# Fitting an antibody to a Pseudomonas DUF1652 protein

A surface that mixes exposed hydrophobic side chains, charged groups and open stretches of backbone poses a chemical problem. A binder must cover the nonpolar parts while replacing the hydrogen bonds that the polar parts lose when water leaves. The target here, a DUF1652 domain-containing protein from Pseudomonas, spreads such a surface over strands, loops and helical segments.

Target sequence: MFLSALELRNIIESSFLPKRCQCTLTPELSMTIKVYSDRETDHLDLIKTGIDAKHLNGCREINELITELREDMQKRADVQPLHPDRKAL

Starting antibody Fv: VH: QVQLVQSGAEVRKPGASVTVSCKTSGYTFTKHHIVWVRQAPGQGLEWMGVISPYSGKTYFAQKFKGRVTLTRDTSTSTVFMELSSLRSDDTAIYYCARPRLIIADLDWGMILTFWGQGTLVTVSS VL: DIVMTQSPLSLPVTPGEAASISCRSSQSLFAANGVNLVDWYLQKPGQSPQLLIYLNDERATGVPHRFSGSGSGTEFTLKISRVEAEDVGVYYCMQSYSTPTFGQGTKVEIK

Predicted starting complex, target first:
Amino acid sequence: MFLSALELRNIIESSFLPKRCQCTLTPELSMTIKVYSDRETDHLDLIKTGIDAKHLNGCREINELITELREDMQKRADVQPLHPDRKAL
Amino acid sequence: QVQLVQSGAEVRKPGASVTVSCKTSGYTFTKHHIVWVRQAPGQGLEWMGVISPYSGKTYFAQKFKGRVTLTRDTSTSTVFMELSSLRSDDTAIYYCARPRLIIADLDWGMILTFWGQGTLVTVSS
Amino acid sequence: DIVMTQSPLSLPVTPGEAASISCRSSQSLFAANGVNLVDWYLQKPGQSPQLLIYLNDERATGVPHRFSGSGSGTEFTLKISRVEAEDVGVYYCMQSYSTPTFGQGTKVEIK
């Protein structure tokens, strides 16, 4: 059974509670996820854009995405670039 | 609460060097970069460089390469900015700032959320 | 280096009026991940700069909703829907697409 866009958004948004999470989806099934701090209003902790929601068709795929996003939110400064790395493609 | 407290005003002659310190508190020192920005009197803001307190690695705007040295002391949670071969046009207020933690799909984060109080450096004959 | 050009450089306003500050970049600030890498700072008289808007349209903590950012690519706008006396100061845009650079600043004053 395929999830509706609303069901997918609700699953993703509730996965980050108590942090506020905003999940938006285009008609082309391109998804953007914003996760805000639970300590400060309007403090964005994470933004992930260009997620292809066509591949989010089961619990495994959704859990893998959420795990990746949580890991990204815990990154240390030593894994962050000190200068831009703009790839051509 | 996050605080960045800078050392006091400095006066130097041309050709000398100056060091400004930036002591941080209220967060894990090694988890965030520290950026330096300056402002000449009556002028706009100028981005100088960045240091990772974890690794000590640095990156500088081209204008400042070779004249600016950034270092840190993790035992005191303090970053140091040294500017050498001073000229009169180096007279400015120097700020340290902490960018926010990198958002996952950004390849670079320079969103300067917390700022020090500034340090006036005056270079005069 | 990417050049950021602000206009106007001086903006006298009457309290309660809207204000609009433009920032133009010498190249696109639209990153491959779908965000515009432009931020806005306010420096009130005698103070350090403070973050207002980041990633073009996200308000920083504690920034009133009368402040908004918009634009894409090379043209960006900061709007203040109803200017208040505490909004005076110098506004700077900054890009972080490459080595960061600031615009020249826009001085907002009460007339």

Every structure and outcome below comes from computer prediction, and none from a laboratory measurement. Antibody residues are marked heavy or light and numbered sequentially along each chain.

In the starting model, heavy CDR3 touches target Leu44 and Leu46 as well as the segment from target Gln80 to Arg86. Several heavy chain side chains gather around target Leu82, while light Glu58 forms a salt bridge with target Lys34.

## The contacts with target Gln80 and Arg86

Trial 1 changes heavy Ile102 to Thr, and predicted affinity decreases. The isoleucine rests against target Gln80, whereas the variant cannot be placed reliably on the target. Threonine keeps the branched shape but is smaller and more polar, which suggests that this position needs nonpolar bulk.

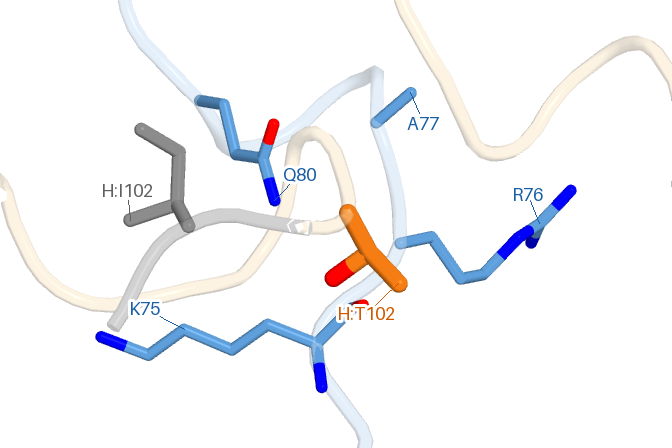
Heavy Ile102 to Thr is overlaid on the earlier pose near target Arg76 and Gln80, with the old side chain gray, the new one orange and target residues blue. Each close-up shows one of several predicted models, with close polar atoms joined by dashes; the description keeps to bonds found in a majority of the models.

Trial 2 combines heavy Ile102 to Thr with light Tyr97 to His, and the pair is expected to hurt. Light Tyr97 lies against target Arg86 and hydrogen bonds to it through its own backbone. The variant's contacts are uncertain, and since the threonine is unfavorable alone, the histidine cannot be judged.

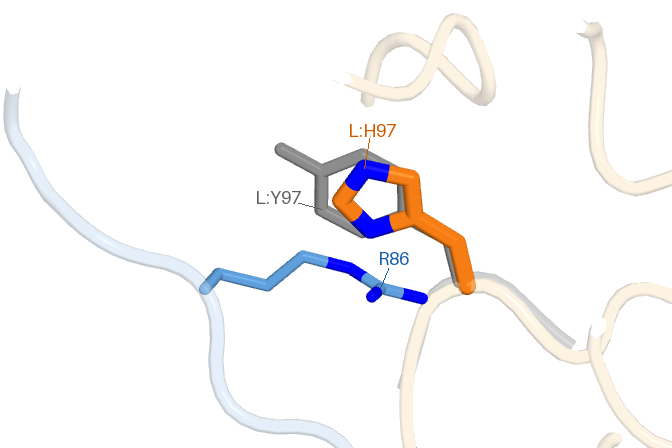
Light Tyr97 to His is overlaid on the earlier pose beside target Arg86.

Trial 3 changes heavy Asp107 to Ser and light Tyr97 to Phe, a combination predicted to be neutral. The serine gives up the aspartate's salt bridge to target Arg86. The phenylalanine also leaves that arginine and only grazes target Pro84 and Asp85, while heavy Ile102 gains contact with target Leu44. Either this gain compensates, or the lost contacts contribute little. The starting design remains the current lead.

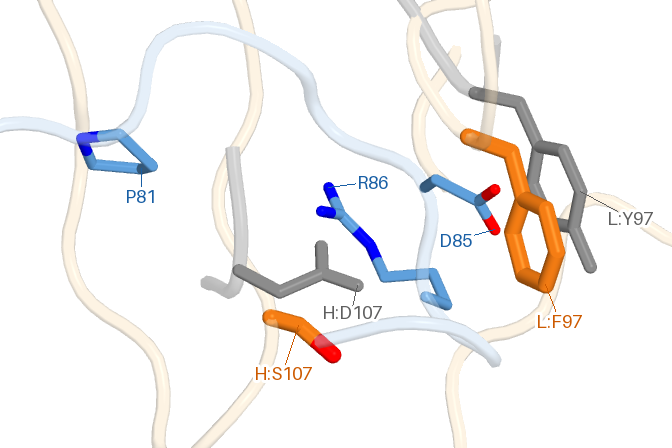
Light Tyr97 to Phe and heavy Asp107 to Ser appear with target Pro81, Asp85 and Arg86.

## Heavy CDR1 and the hydrophobic patches

In trial 4, heavy His32 to Leu leaves predicted affinity about the same. Both side chains merely brush target Ala77, so the position probably has little influence. Light Glu58 gains packing against target Lys34, but the change is not kept.

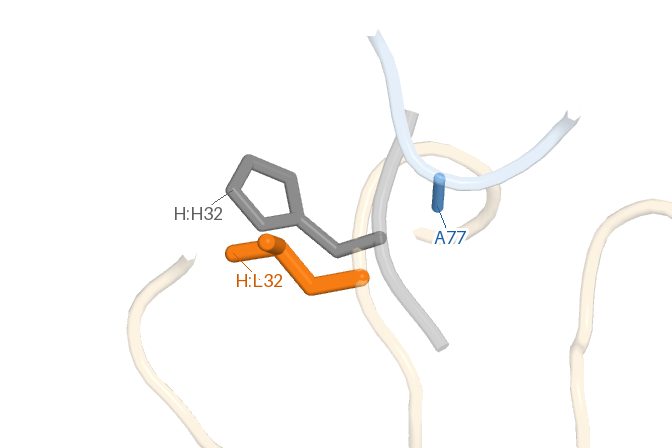
Heavy His32 to Leu is shown beside target Ala77.

Trial 5 changes heavy Val50 to Trp in CDR2, and the variant is predicted to bind more weakly. The valine sits against target Leu82, and no dependable arrangement emerges with tryptophan. A likely explanation is that the large indole ring crowds the space around that leucine.

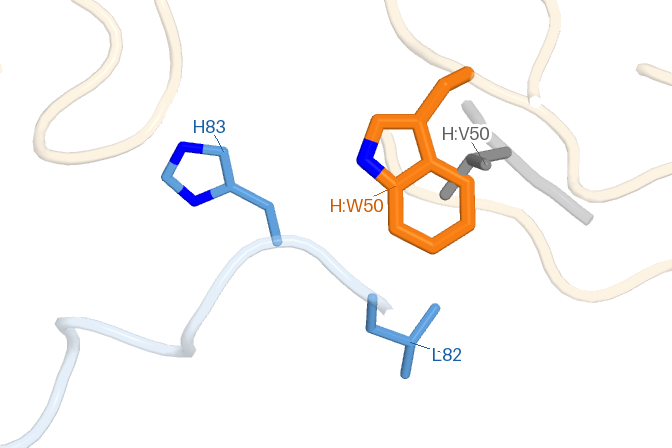
Heavy Val50 to Trp is shown with target Leu82 and His83.

Trial 6 brings together heavy Ile103 to Met, light Gly34 to Arg, light Leu37 to Asn and light Ser98 to Thr, and is predicted to be deleterious. Heavy Ile103 nestles against target Leu44 and Leu46, while the original light residues skim target Thr49, Arg86 and Pro84, respectively. Flexible methionine may fit the leucines less well, or arginine may be too large for a glycine site. Without a trustworthy model of the complex, the cause stays open.

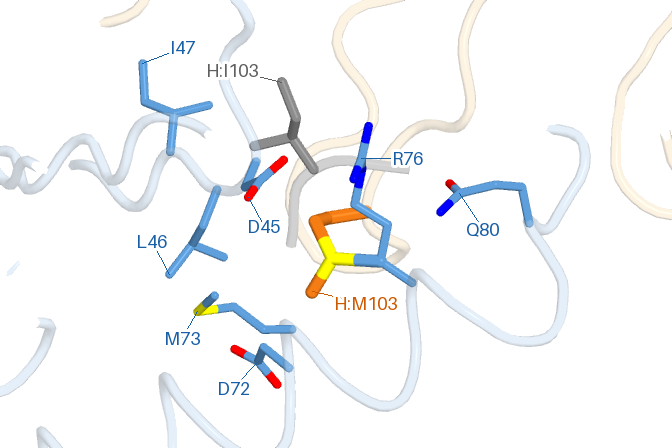
Heavy Ile103 to Met is shown among target Asp45, Leu46, Ile47, Asp72 and Arg76.

Trial 7 changes heavy Trp108 to Tyr, light Leu55 to Tyr and light Thr99 to Val, and predicted affinity decreases. The tryptophan covers target Leu82, His83 and Pro84, whereas the light residues make only glancing contact with target Leu44 and Pro84. The variant's placement is unresolved. Loss of the broad indole surface is a plausible cause, though it is not tested alone.

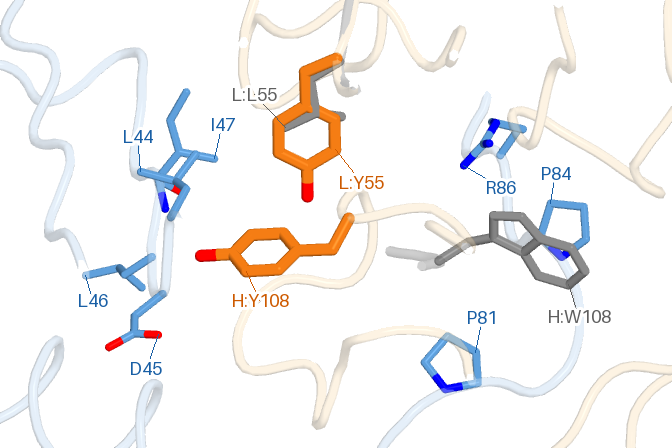
Heavy Trp108 to Tyr and light Leu55 to Tyr are overlaid on the earlier pose near target Leu44, Ile47, Pro81 and Pro84.

Trial 8 changes heavy His33 to Asn, and the design is predicted to bind more tightly. The histidine simply leans on target Leu82. The asparagine lies against target Gln80, bonds to it through its own backbone, and hydrogen bonds to the backbone of target Pro81. Heavy Tyr54 also shifts from target Asp78 to Val79. A small amide seems well suited to the exposed backbone of this loop, and the variant becomes the current lead.

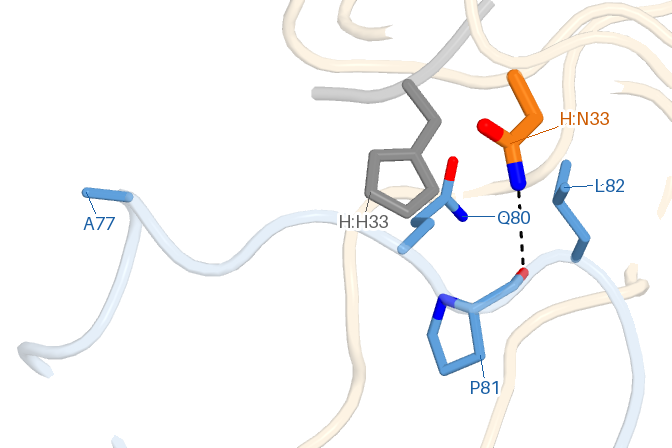
Heavy His33 to Asn is shown with target Gln80, Pro81 and Leu82.

## The body of heavy CDR3

Trial 9 changes heavy Leu101 to Trp, heavy Ile102 to Thr and heavy Leu106 to Val, which together are expected to hurt. In the current lead, heavy Leu101 meets target Arg76, heavy Ile102 meets target Gln80, and heavy Leu106 has no lasting partner. The new contacts cannot be assigned, but trial 1 makes the threonine the natural suspect.

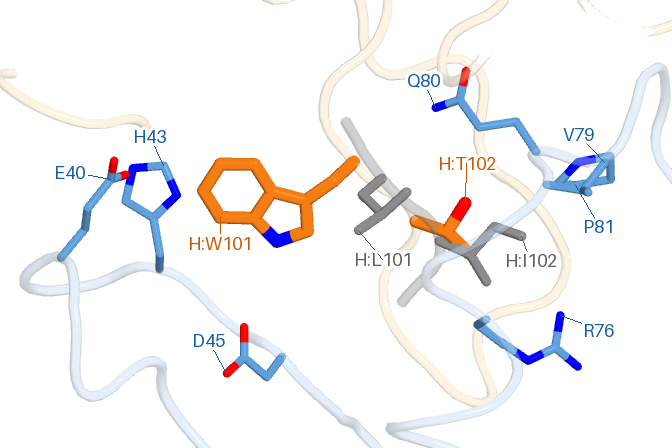
Heavy Leu101 to Trp and heavy Ile102 to Thr appear near target His43, Arg76 and Gln80.

Trial 10 applies heavy Ile102 to Thr alone to the current lead, and predicted affinity decreases sharply. The packing against target Gln80 again gives way to an ill-defined complex. Heavy Asn33, although it engages the same glutamine, apparently cannot make up for the isoleucine.

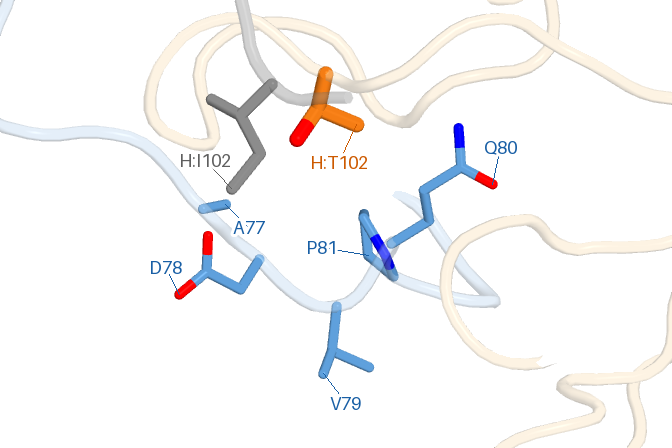
Heavy Ile102 to Thr is shown beside the target segment from Ala77 to Pro81.

Trial 11 combines heavy Asn33 to Leu, heavy Asp105 to Ser, heavy Gly109 to Ile and light Leu55 to Phe, and is predicted to bind far more weakly. Leucine cannot reproduce the asparagine's side chain bond to target Pro81, and serine cannot keep the aspartate's salt bridge with target Lys48. The other changes add bulk at marginal contacts, heavy position 109 near target Gln80 and light position 55 near target Leu44 and Ile47. Any of these could contribute, and no reliable structure separates them.

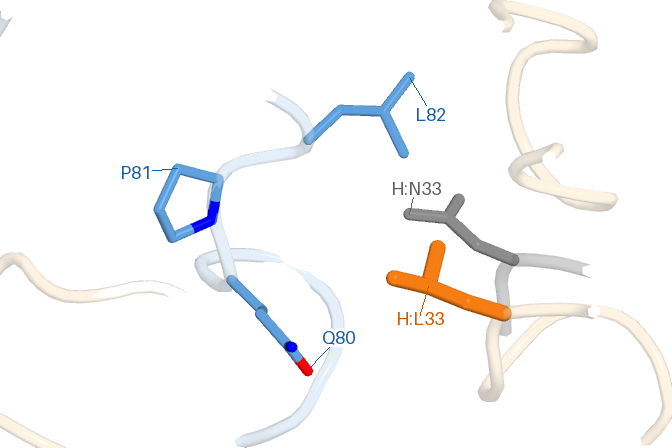
Heavy Asn33 to Leu is shown with target Gln80, Pro81 and Leu82.

Trial 12 changes heavy Ser52 to Asn, heavy Arg100 to Tyr, heavy Leu101 to Trp and heavy Ile103 to Leu, and the set is predicted to be beneficial. Where the arginine touched target His43 and Gln80, heavy Tyr100 hydrogen bonds to target Ser37, Asp45 and Arg76. Heavy Trp101 bonds to target Arg76 through its backbone and spreads over target Gln80, Pro81, His83 and Pro84. Heavy Leu103 trades packing on target Leu44 and Leu46 for contact with target Asp72 and backbone pairing with target Asp45 and Ile47.

Heavy Asp105 joins that pairing at target Ile47, while heavy Arg98 forms a salt bridge with target Glu40. In exchange, the salt bridge to target Lys48 disappears, heavy Trp108 leaves target Leu82, and heavy Asn52 holds that leucine more loosely than serine did. The loop appears to settle along the target strand in a new way, for which no single change can take credit. All are carried forward, including the tryptophan discarded with its companions in trial 9.

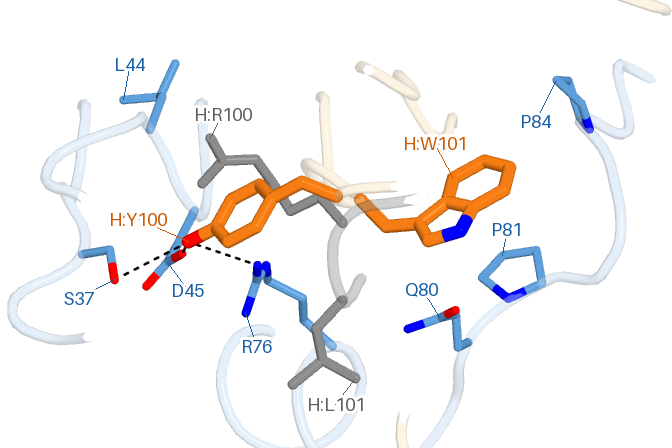
Heavy Arg100 to Tyr and heavy Leu101 to Trp appear with target Ser37, Asp45, Arg76, Gln80 and Pro84.

## Around target Leu82, Ile47 and Arg86

Trial 13 pairs heavy Val50 to Ser with light Ala60 to Thr, and predicted affinity increases. The valine offered only packing against target Leu82, whereas the serine hydrogen bonds to its backbone. Light Thr60 touches target His43 as alanine did. Elsewhere, heavy Leu106 pairs its backbone with that of target Ala88, and light Thr61 loses its bonds to target His43. Taken with trial 5, this suggests that heavy position 50 suits a small residue, although the serine is not tested alone. Both changes enter the current lead.

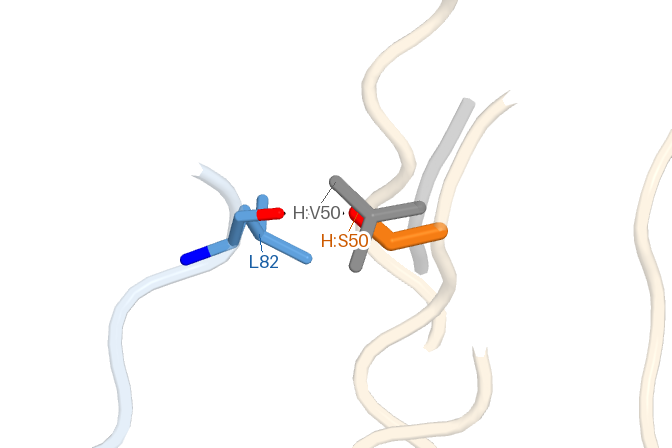
Heavy Val50 to Ser is shown beside target Leu82.

In trial 14, heavy Ala104 to Val is expected to help. Alanine scarcely reaches target Ile47, but valine packs against it. The added methyl groups probably fill a small hydrophobic gap, and a beta-branched residue also suits an extended backbone. The valine is kept.

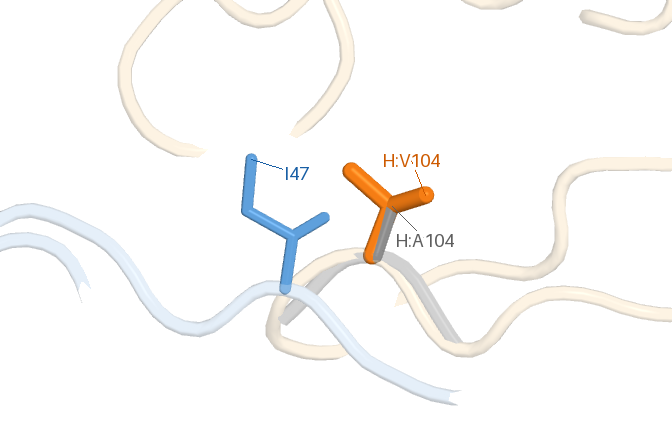
Heavy Ala104 to Val is shown beside target Ile47.

Trial 15 changes heavy Ile102 to Thr and heavy Trp108 to Asp, and is predicted to be strongly deleterious. The isoleucine now lies against target Leu44, and the tryptophan against target Arg76, Val79, Pro81 and Ala88. The variant has no clear binding geometry. Both changes strip away nonpolar surface, a likely cause, but their shares cannot be separated.

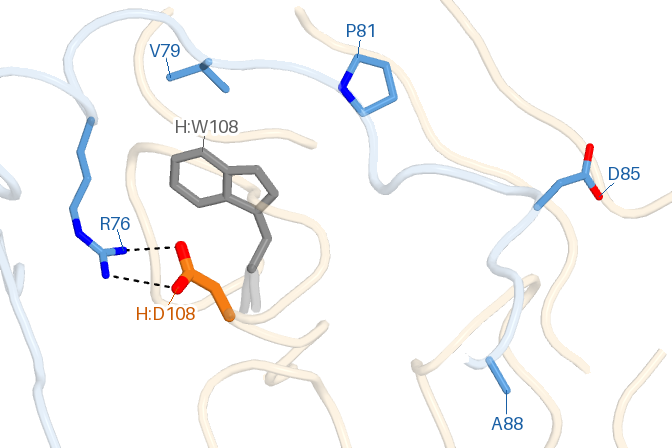
Heavy Trp108 to Asp is shown among target Arg76, Val79, Pro81 and Ala88.

Trial 16 combines heavy Gly109 to Ala, light Asn33 to Pro and light Thr99 to Asp, and the design is predicted to bind more tightly. Direct contacts explain little: the alanine and aspartate only begin to graze the target, and the proline skims target Thr49 as asparagine did. Nearby, however, light Ala32 gains packing on target Thr49, light Leu37 meets target Arg86, and light Tyr97 pairs its backbone with that arginine's. Alanine and proline restrict backbone motion and may help position their loops. All three changes are kept.

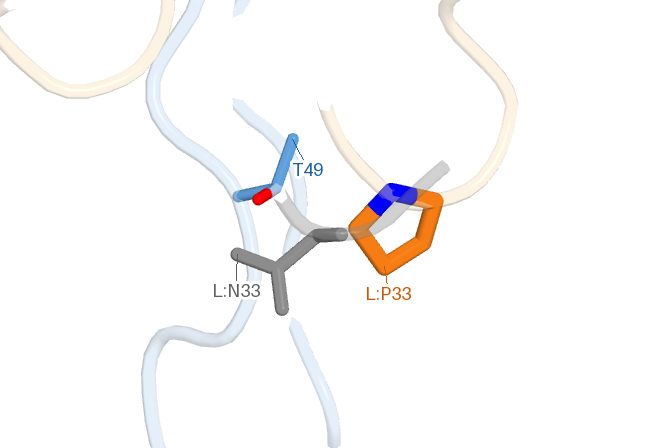
Light Asn33 to Pro is shown near target Thr49, with the old binder overlaid on the new pose.

## The interface as a whole

The best design is that of trial 16, which also carries the changes from trials 8, 12, 13 and 14. It is predicted to bind far more tightly than the starting antibody.

Final antibody Fv: VH: QVQLVQSGAEVRKPGASVTVSCKTSGYTFTKHNIVWVRQAPGQGLEWMGSINPYSGKTYFAQKFKGRVTLTRDTSTSTVFMELSSLRSDDTAIYYCARPYWILVDLDWAMILTFWGQGTLVTVSS VL: DIVMTQSPLSLPVTPGEAASISCRSSQSLFAAPGVNLVDWYLQKPGQSPQLLIYLNDERTTGVPHRFSGSGSGTEFTLKISRVEAEDVGVYYCMQSYSDPTFGQGTKVEIK

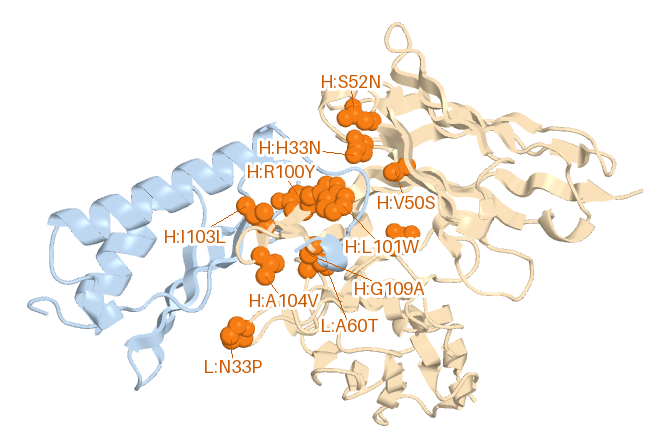
The whole final complex shows the target in pale blue and the antibody in pale orange, with side chains that differ from the start as orange spheres.

The predictions favor an interface carried by heavy CDR3. Aromatic residues at heavy positions 100, 101 and 108 engage target Arg76 and the loop after it. Aliphatic residues suit heavy positions 102 to 104, with isoleucine against target Leu44 and valine against target Ile47, while the backbone at heavy positions 103 and 105 pairs with the target strand. Small polar side chains at heavy positions 33 and 50 reach the backbone of target Pro81 and Leu82, and the light chain adds support around target Leu44, Thr49 and Arg86.

The clearest changes to avoid are threonine at heavy position 102 and a side chain as bulky as tryptophan at heavy position 50. The predictions also favor keeping heavy Trp108, although that evidence comes only from combined changes.